Interviewer: The target is a stress-response A/B barrel domain-containing protein from Actinomycetes, and the binder is a nanobody.

Target sequence: MTIRHIVLFKLKSGIEPDDPRVLSAMAMSRSHGKHIDEIQEWWAGPDVSRRDISYDFAVEGVFADMDAVARYAVHAHHQQGVALWRELATWVVVDLDERFAAQETD

Starting nanobody: QVQLQESGGGLVQPGGSLRLSCAASGSISSNYYMGWYRQVPGKERELVATISSSDSPDFADSARGRFTISRGNAKNTVYLQMNNLKPEDTAVYYCWSFDMDRYTEITWGQGTQVTVSS

A model of the two together, with the target as the first chain:
């Protein structure tokens, strides 16, 4: 079952989007797509809406199955990103069946 | 807190076998993954094997066909059977666990040395 993996990041209180540590974490996360073979498609970017309910950064990837997501999660390159984000943000995750997420009506 | 304890490392001749064990305490999720990484000094950790919460194994290319991974009957112990060992398998082997339901950091064991030398 092909998986669309989505993570939304919320910066902790007192941390600004232009903080050099945040910029480094964002760059590391964006680079995962080129360094982690389990990732079939990769998208990462900051929020532009700045609403009260908005998160600050998101990543989105496509994986062959949940086992591939697990191998990505434990990959050393991904763990470097986690180390950068740990002090800067909290996050929430959803994993979607890609067949249902991509479904269209005729 | 999940804690991991490895055992079974040692010195073996090329072509030999070792069985590594990893016991987890405090593991409570039905959706947790376990596995093994190895590290040669001066290099990054390298994934060796993964076992899913449903006992489905996966292997790095360097291990495929020579290593097997399994869970014990209690599900909190994982075994890595390493056969036909080669000098390039010499490394510190780390057990790890990852709770997919909580999506937290990887828990690492202390490491056990495997040395393949004539």

What is the site like?

Designer: It is mostly helical, spanning target Met66 to Arg86, with His5, Trp91 and Val93 contributed by strands. Numbering runs sequentially along each chain, without an antibody scheme. Nothing here is measured; structures and binding effects alike are a model's predictions.

Interviewer: The first trial is Y103L, in the nanobody's CDR3 loop. What does Tyr103 touch?

Designer: That is unknown, because the starting design has no reliable placement on the target. The swap is predicted to diminish binding. Placement stays uncertain, and the start remains the current lead.

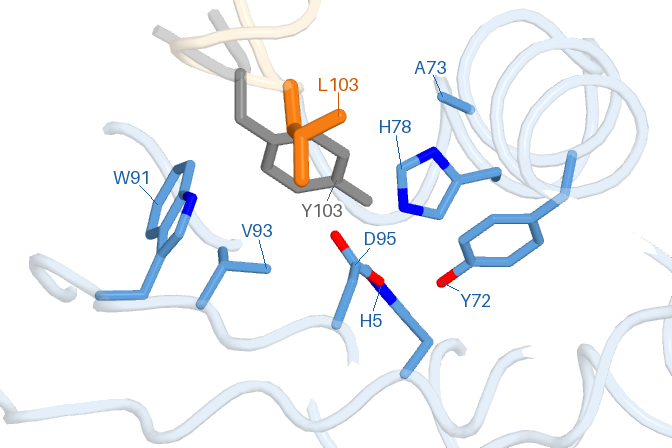
Y103L near target His5, Tyr72 and Trp91, with the old side chain gray, the new one orange and target residues blue. Dashes in these pictures mark polar contacts in a single prediction; the text goes by what most predictions agree on, which may be fewer bonds.

Interviewer: What about a positive charge there, Y103K?

Designer: Against the same unplaced tyrosine, lysine is predicted to be about neutral. No clear pose emerges, and the swap is dropped.

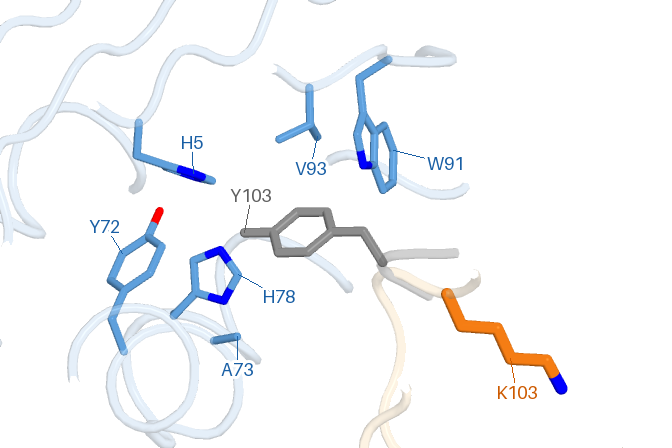
Y103K beside target His5, Tyr72 and Val93.

Interviewer: And M100K with I106V, both in CDR3?

Designer: Neither original residue has contacts I can trust. The pair gives a predicted loss, again without a settled pose, so I cannot say which swap is responsible.

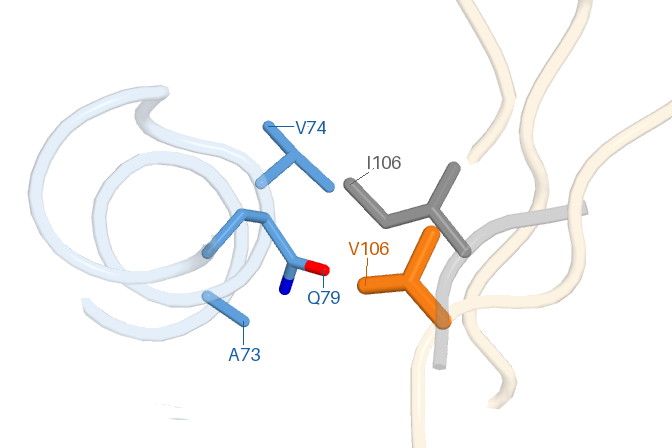
I106V with target Ala73, Val74 and Gln79.

Interviewer: How does S52W fare, in CDR2?

Designer: It puts a bulky ring in place of a small serine whose partners are unknown. The predicted effect is negative, and there is no dependable interface to explain why.

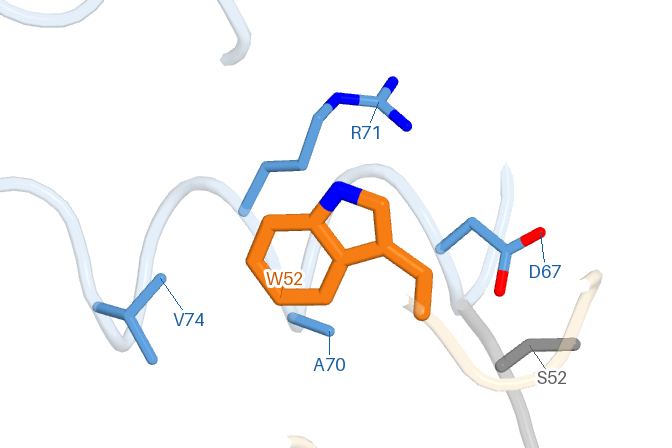
S52W near target Asp67, Ala70, Arg71 and Val74.

Interviewer: Back in CDR3, what does Y103F do?

Designer: It removes only the hydroxyl of the unplaced tyrosine. This is predicted to boost binding and becomes the current lead. A definite pose appears: Phe103 nestles against target His5, Val69, Tyr72, Ala73 and Val93, while its backbone hydrogen-bonds to target Trp91. That largely nonpolar pocket probably suits an aromatic ring but accommodates a hydroxyl poorly.

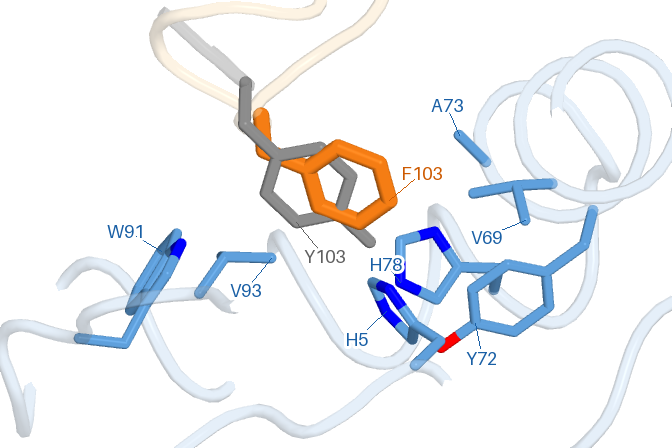
Y103F among target His5, Val69, Tyr72, Ala73, Trp91 and Val93.

Interviewer: What about I106L, further along that loop?

Designer: Ile106 rests on target Val74 and Gln79, with a backbone hydrogen bond to Gln79. Leucine brings a predicted gain and is kept. It retains those contacts, so perhaps its different branching fits better. Elsewhere, binder Tyr37 gains a hydrogen bond to the target's Ala76 backbone, while binder Tyr33, Leu47 and Thr104 lose their packing against target Asp67, Arg71 and Trp91, respectively.

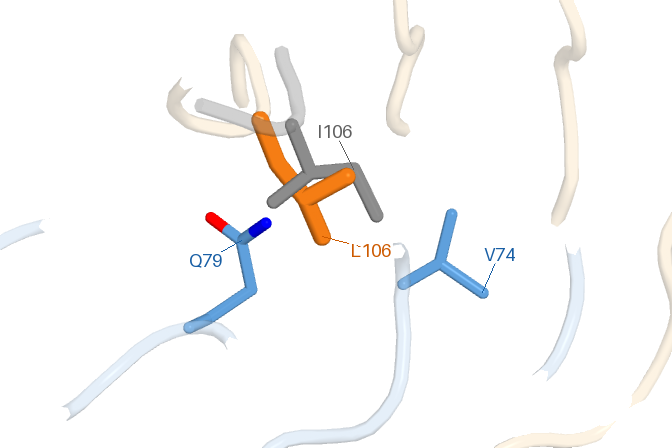
I106L beside target Val74 and Gln79.

Interviewer: And T104Y, also in CDR3?

Designer: Thr104 hydrogen-bonds through its backbone to target Gln79. The variant is predicted to bind worse, so threonine stays. Tyrosine leans on target Trp91, and binder Leu47 regains target Arg71, but the backbone bond disappears. The larger ring may pull the loop out of line.

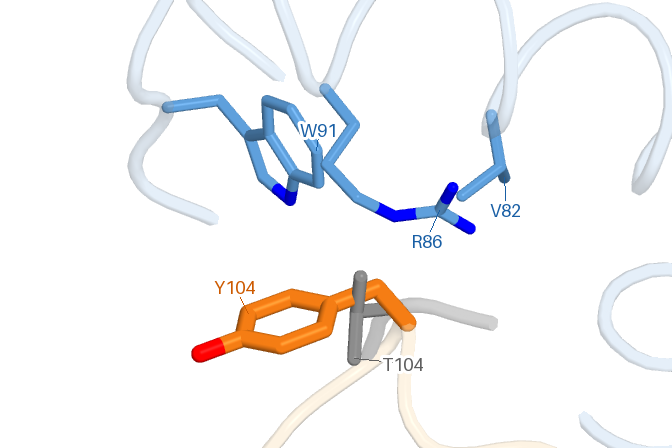
T104Y with target Val82, Arg86 and Trp91.

Interviewer: What happens with D58T and T104S together?

Designer: Asp58, in CDR2, forms a salt bridge with target Arg71, and Thr104 has its backbone bond to target Gln79. The predicted effect is positive, and both join the current lead. Thr58 lies against Arg71 without the charge pairing, while Ser104 preserves the bond. The salt bridge thus seems dispensable, though neither swap can be credited alone.

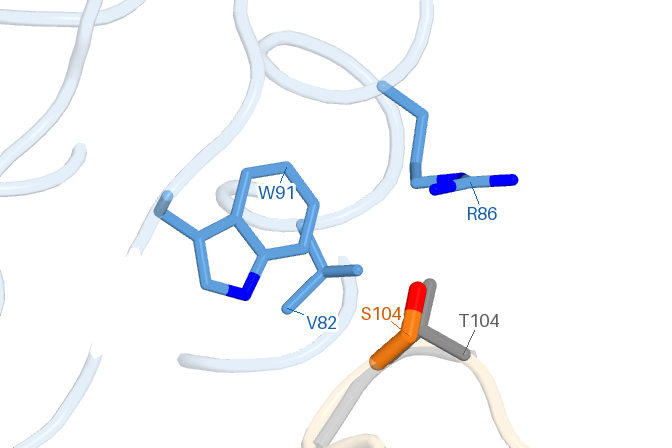
T104S near target Val82, Arg86 and Trp91.

Interviewer: How about F103V?

Designer: Phe103 occupies the pocket lined by target His5, Val69, Tyr72, Ala73 and Val93. Valine causes a large predicted loss and is discarded. The nanobody no longer has a clear placement, plausibly because a short, branched side chain cannot fill the ring's space.

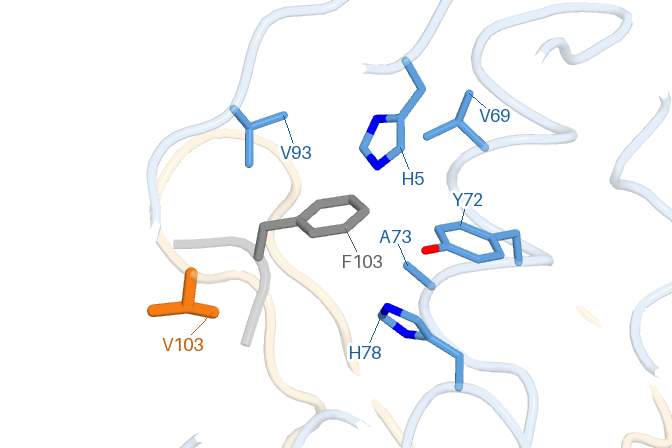
F103V among target His5, Val69, Tyr72 and Val93.

Interviewer: What comes of pairing S56A with S104W?

Designer: Ser56, in CDR2, only grazes target Asp67, and the Ser104 backbone bonds to target Gln79. This pair is predicted to be strongly deleterious and is set aside. The pose becomes uncertain. Bulk at 104 would echo the tyrosine result, but losing the Ser56 hydroxyl could also matter.

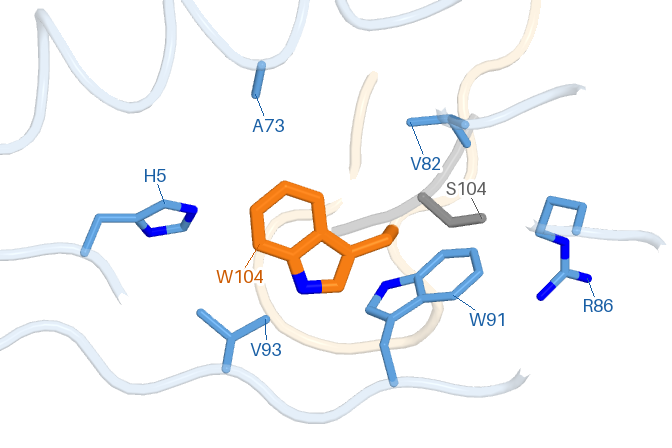
S104W, overlaid on the earlier design's pose, near target Val82, Arg86 and Trp91.

Interviewer: And S54G, in CDR2?

Designer: Ser54 has no persistent contact with the target. Glycine is predicted to be beneficial and is carried forward. It makes no lasting contact either, but binder Tyr33 returns to target Asp67, and binder Tyr37 loses its bond to target Ala76. Glycine's backbone freedom may let the loop settle differently.

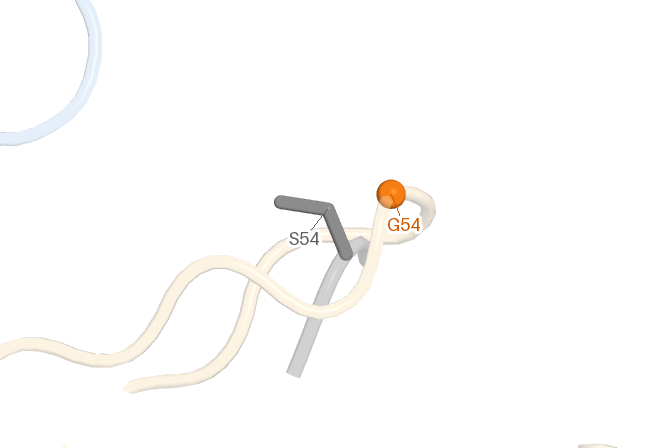
S54G, with no target residue near enough to draw.

Interviewer: What does R102I do in CDR3?

Designer: Arg102 just brushes target Trp91. Isoleucine is predicted to diminish binding, so arginine stays. The new side chain touches Trp91 just as lightly. Binder Tyr37 recovers its bond to target Ala76, but binder Leu47 and Thr58 lose packing against target Arg71 and Asp67, respectively. The cost may be indirect, since the local contacts do not explain it.

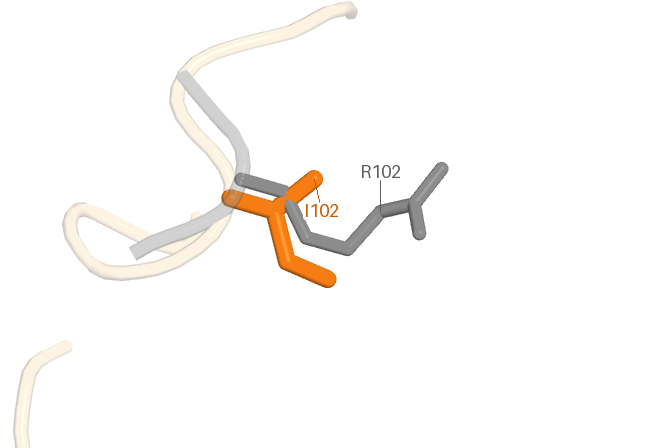
R102I, with no target residue within drawing range.

Interviewer: What about F98V with F103H?

Designer: Phe98, also in CDR3, covers target Ala73 and Val74, while Phe103 sits in its pocket, here touching target His78 too. The variant is predicted to bind far worse, and both phenylalanines stay. No reliable pose survives. Shrinking one nonpolar side chain and making the other polar could each contribute.

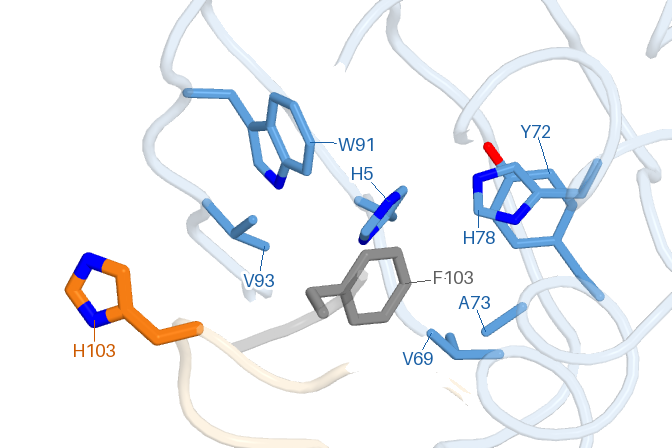
F103H, superimposed on the earlier design's pose, among target His5, Tyr72, His78 and Trp91.

Interviewer: And M100Q on its own?

Designer: Met100 lies against target Ala70. The predicted effect is strongly negative, so the current lead stands. Glutamine hydrogen-bonds to the target's Met66 backbone, and binder Tyr37 bonds to target Ala76 again. However, binder Leu47 leaves target Arg71, and target Asp67 loses both a hydrogen bond from binder Ser56 and packing from binder Thr58. The new polar contacts apparently cannot replace methionine's nonpolar fit.

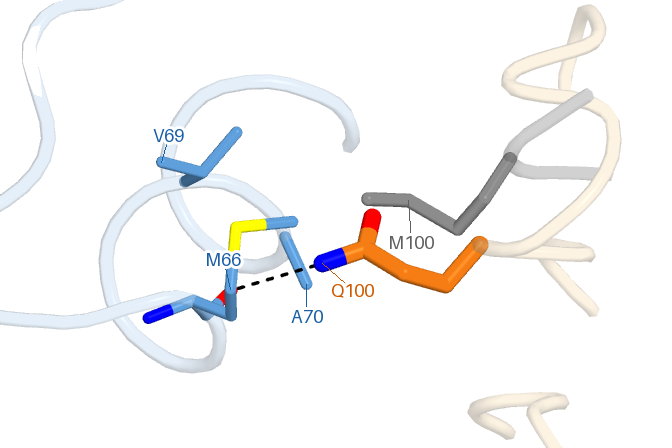
M100Q beside target Met66, Val69 and Ala70.

Interviewer: How do R102S and L106F fare together?

Designer: Arg102 has its glancing contact with target Trp91, and Leu106 sits on target Val74 and Gln79. The predicted loss is large, and neither swap is kept. The nanobody cannot be placed with confidence. Phenylalanine may be too bulky at 106, but replacing Arg102 is already unfavorable with isoleucine, so either could be responsible.

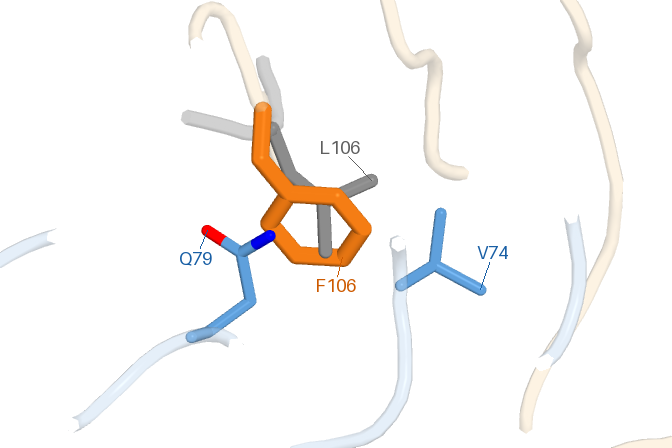
L106F with target Val74 and Gln79.

Interviewer: What about P57T, in CDR2?

Designer: Pro57 makes no sustained contact with the target. Threonine is predicted to boost binding and is kept. It has no steady partner either, so contacts do not explain the gain. Relaxing proline's backbone constraint is one possibility.

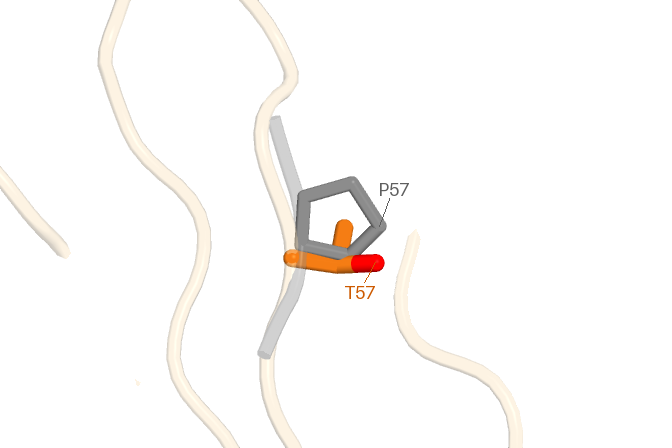
P57T, with no target residue close enough to show.

Interviewer: Which design comes out best overall?

Designer: The one carrying S54G, P57T, D58T, Y103F, T104S and I106L. It is predicted to bind far better than the start, with a confidently modelled interface.

Final nanobody: QVQLQESGGGLVQPGGSLRLSCAASGSISSNYYMGWYRQVPGKERELVATISSGDSTTFADSARGRFTISRGNAKNTVYLQMNNLKPEDTAVYYCWSFDMDRFSELTWGQGTQVTVSS

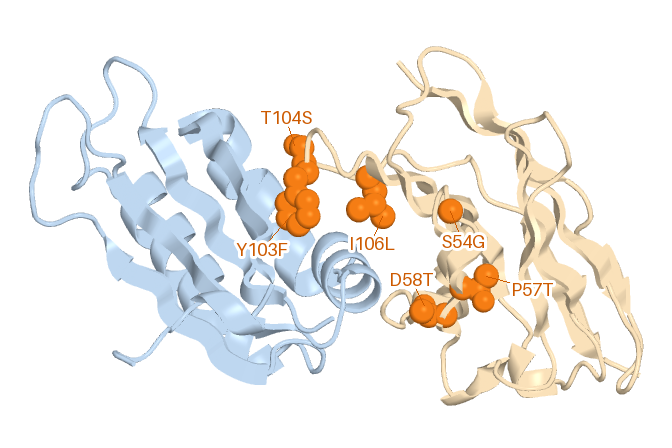
The whole final complex, with the target pale blue, the binder pale orange and side chains that differ from the start as orange spheres.

Interviewer: So what does this target want from a binder?

Designer: The predictions favor a nonpolar aromatic ring at binder position 103, in the pocket around target His5, Tyr72 and Val93. Of the residues tried there, only phenylalanine yields a clear pose. They also favor methionine at 100, leucine at 106, and a small residue at 104, with the backbones of 104 and 106 bonding to target Gln79.

In the final model, binder Leu47, Trp96, Phe98 and Leu106 surround target Val74, whose backbone accepts a hydrogen bond from binder Tyr37. Polar contacts complete the interface: binder Tyr33 and Ser56 hydrogen-bond to target Asp67, and binder Glu105 forms a salt bridge with target Arg86. In CDR2, Thr58 rests on target Asp67 and Arg71, while Gly54 and Thr57 seem to help indirectly.

The predictions argue against small or polar residues at 103, large rings at 104, polar replacements for Met100, and the tried replacements for Arg102. They also caution against trading nonpolar packing for an extra hydrogen bond.